The target is an SbsA Ig-like domain-containing protein from Reichenbachiella, possibly a single domain of it.

Target sequence: MMKMWNVFWVLVVLTSCGDPNEDCCNELKKVTLGEPFSITQGETIDVDSSIIEITFTQLINDSLCPEDVECVTQGTLTIKIDINGTEKTLSIGDNQIPQVDYKNYVIELQQLVYPTKQSQKDNGNSTYAVQMLITRT

Starting nanobody, numbered sequentially along the chain: QVQLQESGGGLVQAGGSLRLSCKASGITGPIDNVTWYRQAPGKERELVALIRSDGSTNTVDSVKGRFTISRDNVQNTVYLEMNNLKPEDTAVYYCNAIVTALARSYWGQGTQVTVSS

The predicted pose of the binder on its target:
């Protein structure tokens, strides 16, 4: 029983990646149209069977109220993304429409995933992650 | 086949009001976000207002307090109530509806709004 589990684990590792680093392979994370997904700054994802590649390229502004603080305003989050070499800006918050179009796709920025707490935002080294949704027209 | 039909556009004097409608047909599932866009001649299309399935809304600063978005889920219709209209509001107004169950969004054909000074 223990031998079979160990052999299975080793075979999966050996067939999955040749990279000596911790992370597997050069394959992009694949996401499904119509299903919300998370994307981290610097990450490139594969959408719609490699027809679209999206990268979260830049955090422009984060004044969103941390989840553990009381604020008088919701604030805003603004990011830049790259879609197949085309740059788009997305924002959420009061007075922001969190949606853009690109060719026959509509892209929505849904929420901040990380950092959400004051101490995490104060860290200065926090890598941002957001939730998005893509649909085809 | 899902179709969106805008209506309610027209010519109005500055300070006037219009109510745009976006009616969805050919759908048996829920409609999620509905967004009004507008495009003035020679300009890029811009977002105006969004309403979610739960009725929460977002409106851009340039029209906040003047435009109100609402929805009627029984009639599958979304409205844009436009008050105190200004010449700079002149544009073709489009609606877009996300249907998550189909992994699709849909555009209407647009309705012209012209505000004379």
């Amino acid at each position: 029983m223990m031998k079979m589990w160990n052999v299975f684990w080793v075979l999966v590792v050996l067939t999955s990646c040749g990279d000596p680093n911790e992370d597997c392979c050069n394959e992009l994370k694949k996401v499904t149209l119509g299903e919300p997904f998370s994307i981290t700054q610097g990450e490139t994802i594969d959408v719609d069977s490699s027809i679209i590649e999206i990268t979260f390229t830049q955090l422009i502004n984060d004044s969103l109220c941390p989840e553990d603080v009381e604020c008088v305003t919701q604030g805003t989050l603004t990011i830049k993304i790259d879609i197949n070499g085309t740059e788009k800006t997305l924002s959420i918050g009061d007075n922001q429409i969190p949606q853009v179009d690109y060719k026959n796709y509509v892209i929505e920025l849904q929420q901040l995933v990380y950092p959400t707490k004051q101490s995490q935002k104060d860290n200065g080294n926090s890598t941002y992650a957001v939730q998005m949704l893509i649909t085809r027209t | 086949q899902v179709q969106l039909q805008e209506s309610g556009g027209g010519l109005v004097q500055a300070g006037g009001s219009l109510r745009l409608s976006c009616k969805a047909s050919g759908i048996t599932g829920p409609i999620d976000n509905v967004t009004w866009y507008r495009q003035a001649p020679g300009k890029e299309r811009e977002l105006v207002a969004l309403i979610r399935s739960d009725g929460s809304t977002n409106t851009v600063d340039s029209v906040k307090g003047r435009f109100t978005i609402s929805r009627d889920n029984v009639q599958n219709t979304v409205y844009l109530e436009m008050n105190n209209l200004k010449p700079e509001d002149t544009a073709v107004y489009y609606c877009n509806a996300i249907v998550t169950a189909l992994a699709r969004s849909y555009w209407g054909q647009g309705t012209q709004v012209t505000v004379s000074s």

All structures and binding changes here were computed, and none was checked by experiment.

The first design combined R52F in CDR2 with A103Y and R104E in CDR3, and it ranked far below the starting nanobody, the initial baseline. Binder A103 had rested against target L33, R104 had hydrogen-bonded to the backbone of target R136 and T137, and R52 had only grazed target P98. The variant could not be placed reliably. Tyrosine may have been too bulky, and glutamate cannot donate hydrogen bonds as arginine does, but neither effect was isolated.

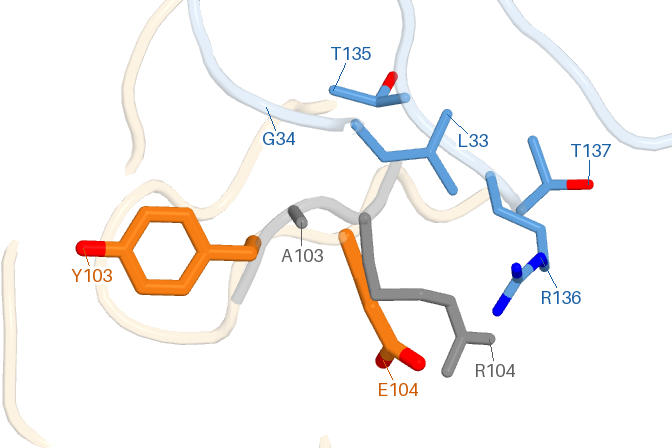
A103Y and R104E overlaid on the earlier pose near target L33, R136 and T137, with old side chains gray, new ones orange and target residues blue. Only one of the repeated predictions is pictured each time, with dashes for its possible hydrogen bonds; a bond that most other predictions lack is treated as absent in the text.

With T100R and R104Q, both in CDR3, the nanobody was expected to be a weaker binder. T100 had made only marginal contact with target G34 and L133, while R104 had supplied the bonds to the target's C-terminal backbone. No dependable pose emerged to show which mutation mattered.

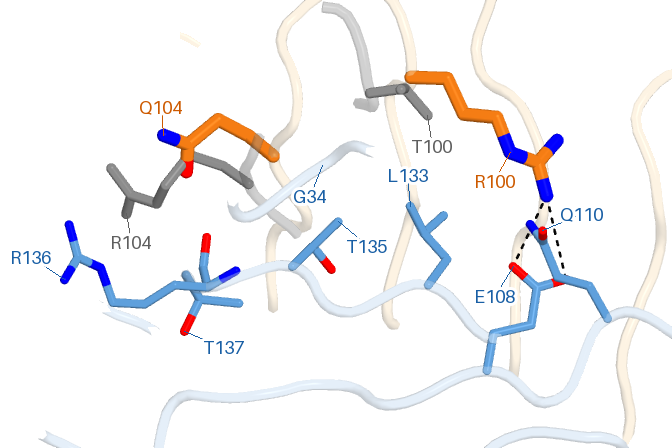
T100R and R104Q near target E108, L133, R136 and T137.

L50P in CDR2 plus I98V in CDR3 ranked much lower. Binder L50 had lain against target I97 and Q99, whereas I98 had only brushed the target's strands around V106. The binding mode became uncertain. Proline offers less reach than leucine and lacks a backbone NH, so it may have disturbed both the packing and the binder's own strand.

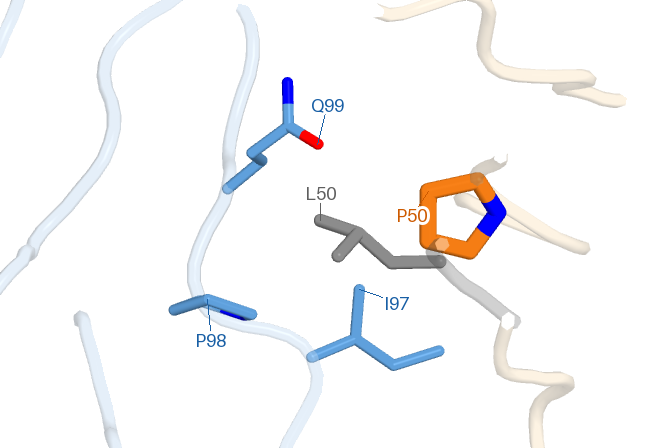
L50P beside target I97, P98 and Q99.

Next came G29Y in CDR1 with R104Q and S105N in CDR3, a design expected to be a much stronger binder. S105 had touched target V106 and formed a backbone-to-backbone hydrogen bond with R136. N105 kept this and added hydrogen bonds to target T135, including its backbone, plausibly because an amide reaches further than serine's hydroxyl. Q104 gave up arginine's bonds, and position 29 made no consistent contact before or after.

Elsewhere on the binder, R45 gained a salt bridge to target D101, Y37 settled against that same residue, and T100 met target L133, while W107 left target T137. N105 had the clearest structural case, although the credit could not be divided. All three mutations entered the baseline.

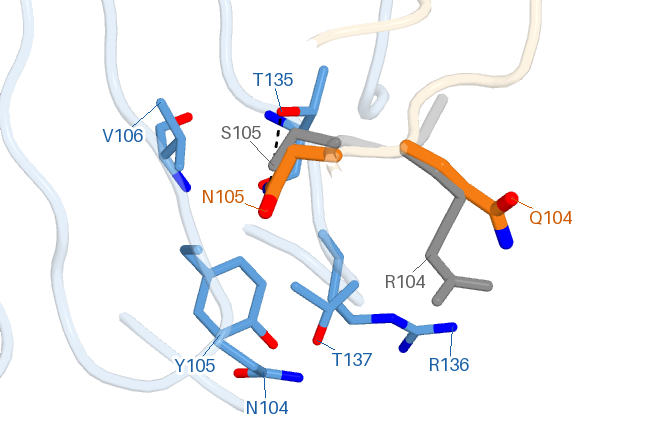
S105N and R104Q beside target V106, T135, R136 and T137.

A design carrying T35M in CDR1 and L50Q and T59I in CDR2 fell far down the ranking. Binder T35 had hydrogen-bonded to target Q99, and L50 had covered target I97 and Q99. In a shifted pose, M35 leaned on target P98, Q50 hardly reached target E108, and I59 lost threonine's faint contacts. The binder's Y37 bond to Q99 and R45 salt bridge to D101 also disappeared. A longer side chain at 35 and a polar one at 50 may together have unseated this face.

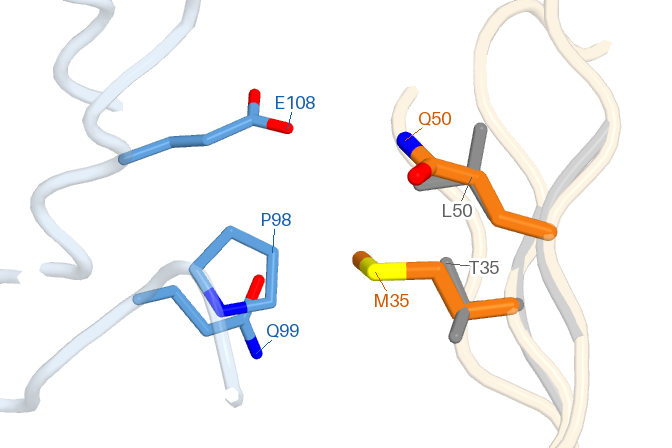
L50Q and T35M near target P98, Q99 and E108, with the old binder overlaid on the new pose.

N58S, alone in CDR2, ranked higher. Asparagine had hydrogen-bonded to the backbone of target Q96 and pressed against Q96 and I97. Serine kept the bond and lay against target N95 instead. Binder T59 gained a backbone hydrogen bond to N95, L50 traded target I97 for P98, and W107 regained target T137. The smaller side chain probably let CDR2 sit more closely along this target loop. S58 joined the baseline.

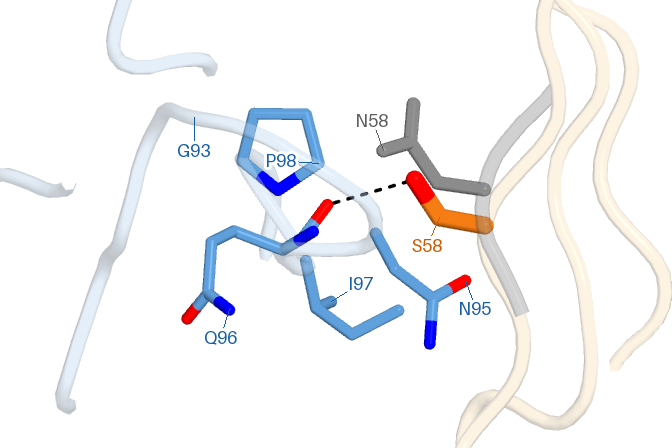
N58S along the target loop containing N95, Q96, I97 and P98.

Combining N33R in CDR1 with L50R and S58K gave what was expected to be a far weaker binder. Binder N33 had hydrogen-bonded to target Q99 and E108, L50 had covered target P98 and Q99, and S58 had held the Q96 backbone. No trustworthy pose remained. Long, charged side chains likely fitted poorly where compact polar groups and a leucine had sat.

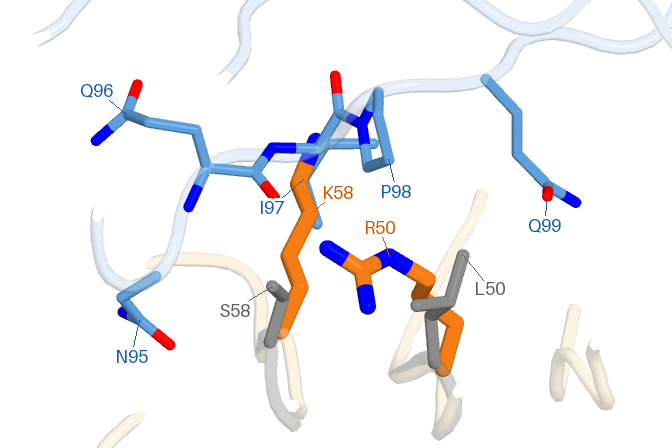
S58K and L50R overlaid on the earlier pose near target N95, Q96, P98 and Q99.

The single mutation N96D, at the base of CDR3, ranked much lower. Binder N96 had scarcely touched target V106, and the variant had no reliable placement, so the contacts did not explain the drop. Since aspartate is almost the same size, the likely cost was its charge, either partly buried or repelled by the target's acidic D101 and E108.

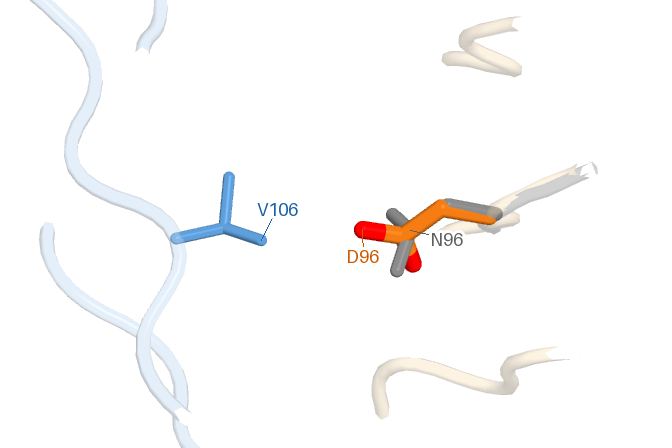
N96D overlaid on the earlier pose near target V106.

N33R, S58A and N105R together were expected to make a much weaker binder. The original residues had hydrogen-bonded to target Q99 and E108, Q96, and T135 and R136, respectively. The nanobody now docked elsewhere, with R33 forming salt bridges to target D46 and E53, A58 against target I51, and R105 engaging target T55 and D82. Salt bridges at another site evidently did not make up for the original network.

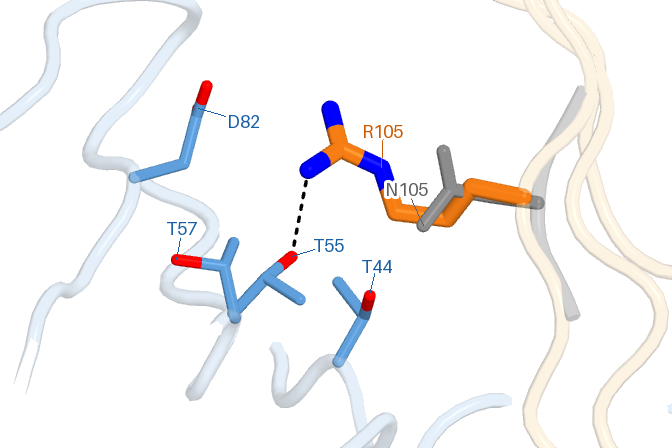
N105R near target T55 and D82, with the old binder overlaid on the new pose.

The design with S58Y, I98S and Q104K also ranked far lower. Binder S58 had nestled against the target's N95–Q96 loop, I98 had contacted target V106, and Q104 had been peripheral. The model found no convincing pose. Crowding by tyrosine and the loss of isoleucine's nonpolar surface were both plausible causes.

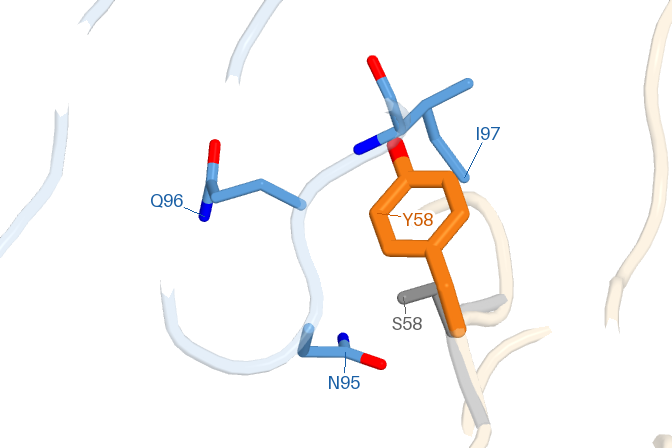
S58Y overlaid on the earlier pose near target N95, Q96 and I97.

N105G by itself was expected to be a much weaker binder. Asparagine had lain against target V106 and T137 and hydrogen-bonded to T135 and R136, and without it the pose became uncertain. Glycine can still make backbone bonds, but it removes the amide and loosens the chain. This single change suggested that the side chain at 105 helped anchor CDR3.

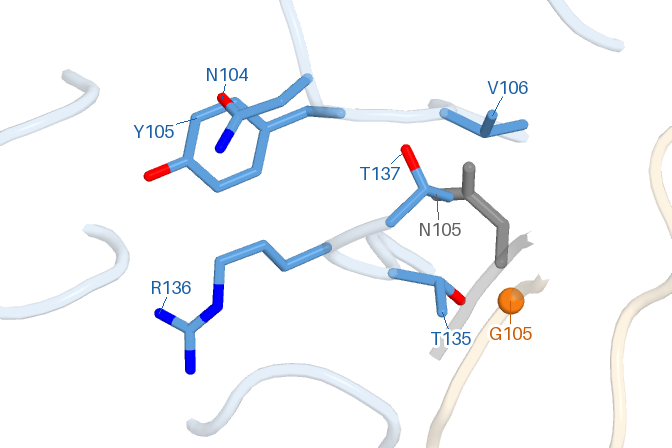
N105G beside target V106, T135, R136 and T137.

Pairing T35S with N105Y put the design far below the baseline, with no dependable pose. Serine retained a hydroxyl like the one binder T35 had offered target Q99. Tyrosine was the more drastic substitution, and its ring probably could not reproduce asparagine's close bonding to target T135.

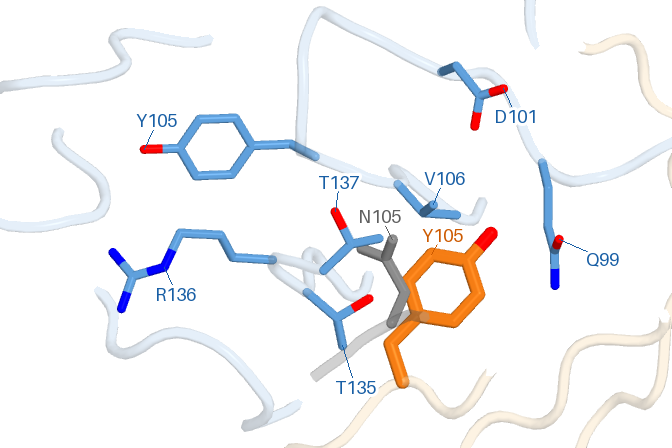
N105Y near target V106, T135, R136 and T137.

The conservative set S58T, T100S and Q104N ranked lower. Binder T58 kept the bond to the target Q96 backbone but contacted Q96 and P98 in place of N95. S100 touched target G34 as well as L133, N104 stayed peripheral, and N105 gained a hydrogen bond to target T137. The contacts gave no clear reason for the decline, although threonine's extra methyl may have spoiled the fit at N95.

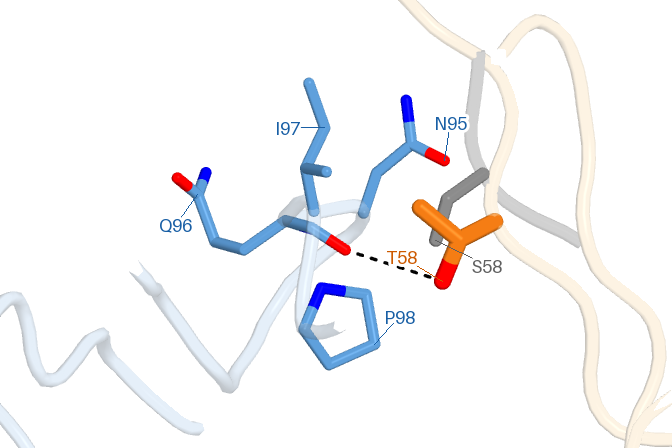
S58T beside target N95, Q96, I97 and P98.

With T35N and R52D, a far weaker binder was expected. Binder T35 had bonded to target Q99, and R52 had lightly touched target Q96 and P98. The variant could not be positioned with confidence. Asparagine may have crowded position 35, or the charge reversal at 52 may have been unfavorable.

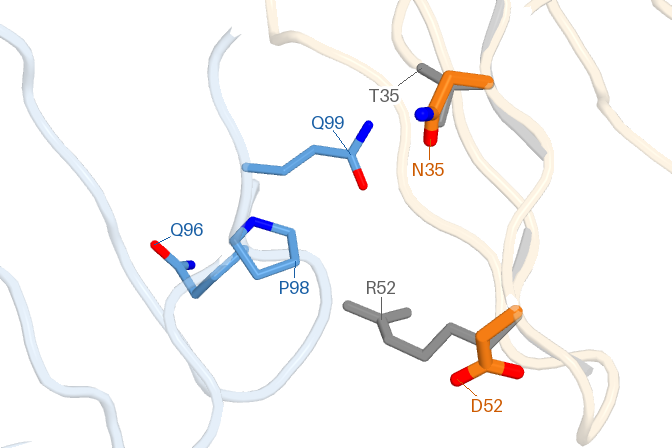
R52D and T35N overlaid on the earlier pose near target Q96, P98 and Q99.

T35I, R52K and N105S ranked much lower and likewise gave no reliable pose. Isoleucine added nonpolar bulk beside target Q99, while lysine preserved the charge near target Q96. Returning to serine at 105 removed the amide that had engaged target T135, a likely contributor but not an isolated one.

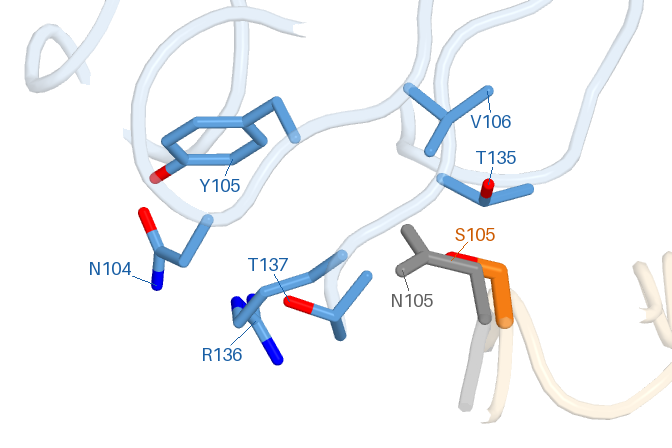
N105S beside target V106, T135, R136 and T137.

L50F with S58D was expected to be a weaker binder. Phenylalanine added target I97 to leucine's contacts with P98 and Q99, but D58 merely rested on target Q96, without serine's backbone bond or its contact with N95. A carboxylate cannot donate a hydrogen bond to a backbone carbonyl, which may explain that loss. The bonds from binder N33 to target Q99 and from T59 to target N95 vanished too, so broader packing came with poorer polar pairing.

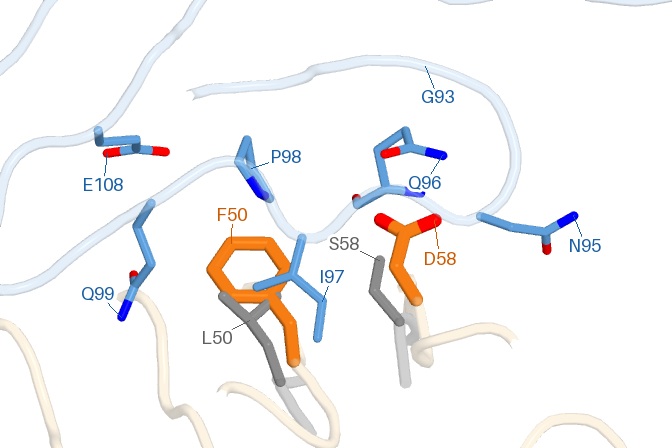
L50F and S58D along target N95, Q96, I97, P98 and Q99.

T35A combined with T100R ranked higher. Binder R100 kept threonine's contact with target L133 and added a salt bridge to target E108, a good match for a long side chain with a charged tip. A35 gave up the hydrogen bond to target Q99, showing that it was dispensable here. Binder L47 gained contact with Q99 and I98 with E108, while W107 lost target T137.

T100R had ranked lower alongside R104Q on the starting nanobody, so its value probably depended on its surroundings, and neither mutation could take sole credit. Both were carried into the baseline.

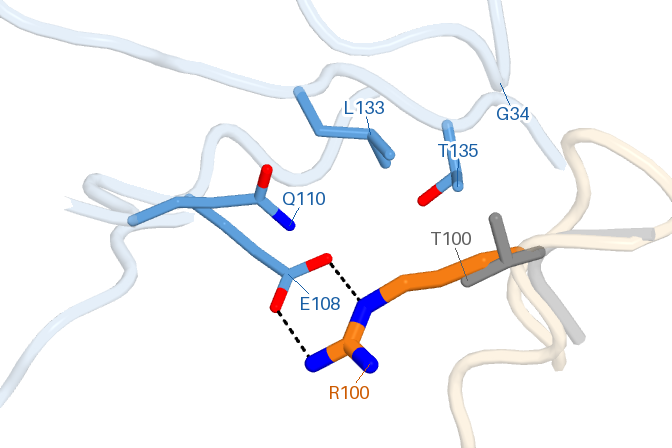
T100R near target E108, Q110 and L133.

S58H plus N105T was expected to be a much weaker binder and had no credible pose. Histidine put a ring where serine had fitted against target N95 and Q96. Threonine, shorter than asparagine and branched, probably could not reproduce its bonds to target T135. The baseline stayed unchanged.

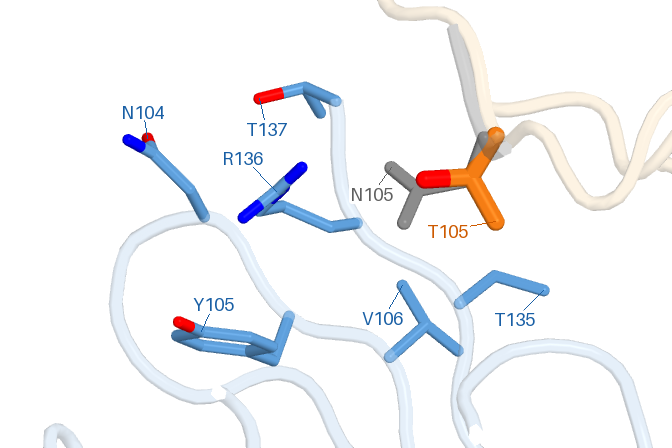
N105T overlaid on the earlier pose near target V106, T135, R136 and T137.

The best design overall carried G29Y, T35A, N58S, T100R, R104Q and S105N. It ranked far above the start and had a confidently predicted interface.

Final sequence: QVQLQESGGGLVQAGGSLRLSCKASGITYPIDNVAWYRQAPGKERELVALIRSDGSTSTVDSVKGRFTISRDNVQNTVYLEMNNLKPEDTAVYYCNAIVRALAQNYWGQGTQVTVSS

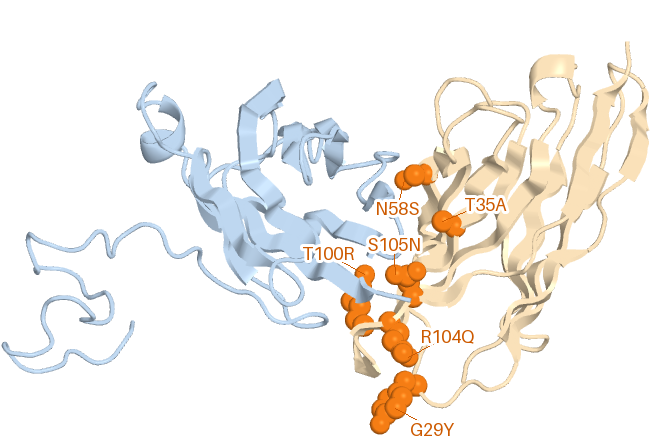
The final complex, with the target pale blue, the binder pale orange and side chains that differ from the start shown as orange spheres.

For this target, the predictions favored a CDR3 that paired with the backbone at target R136, through binder A103 and N105, with asparagine at 105 also bonding to target T135. Every replacement of that asparagine ranked far lower, though only glycine was tested alone. Along the target's N95–Q99 stretch, they favored a small hydrogen-bond donor at binder 58, ideally serine, with T59 bonding through its backbone, R52 reaching the Q96 backbone, and nonpolar L47, L50 and V60 covering I97 to Q99.

The favored design also used binder N33 and Y37 as polar partners for target Q99, kept I98 against target V106, and placed arginines at 45 and 100 opposite target D101 and E108. Alanine was enough at binder 35 when paired with R100.

The predictions argued against aspartate at binder 96 and, less certainly because the mutations came in groups, against bulk at 35 or 58, arginine at 33, and proline or polar residues at 50. Positive charge appeared useful where it met a specific acidic partner within the existing pose.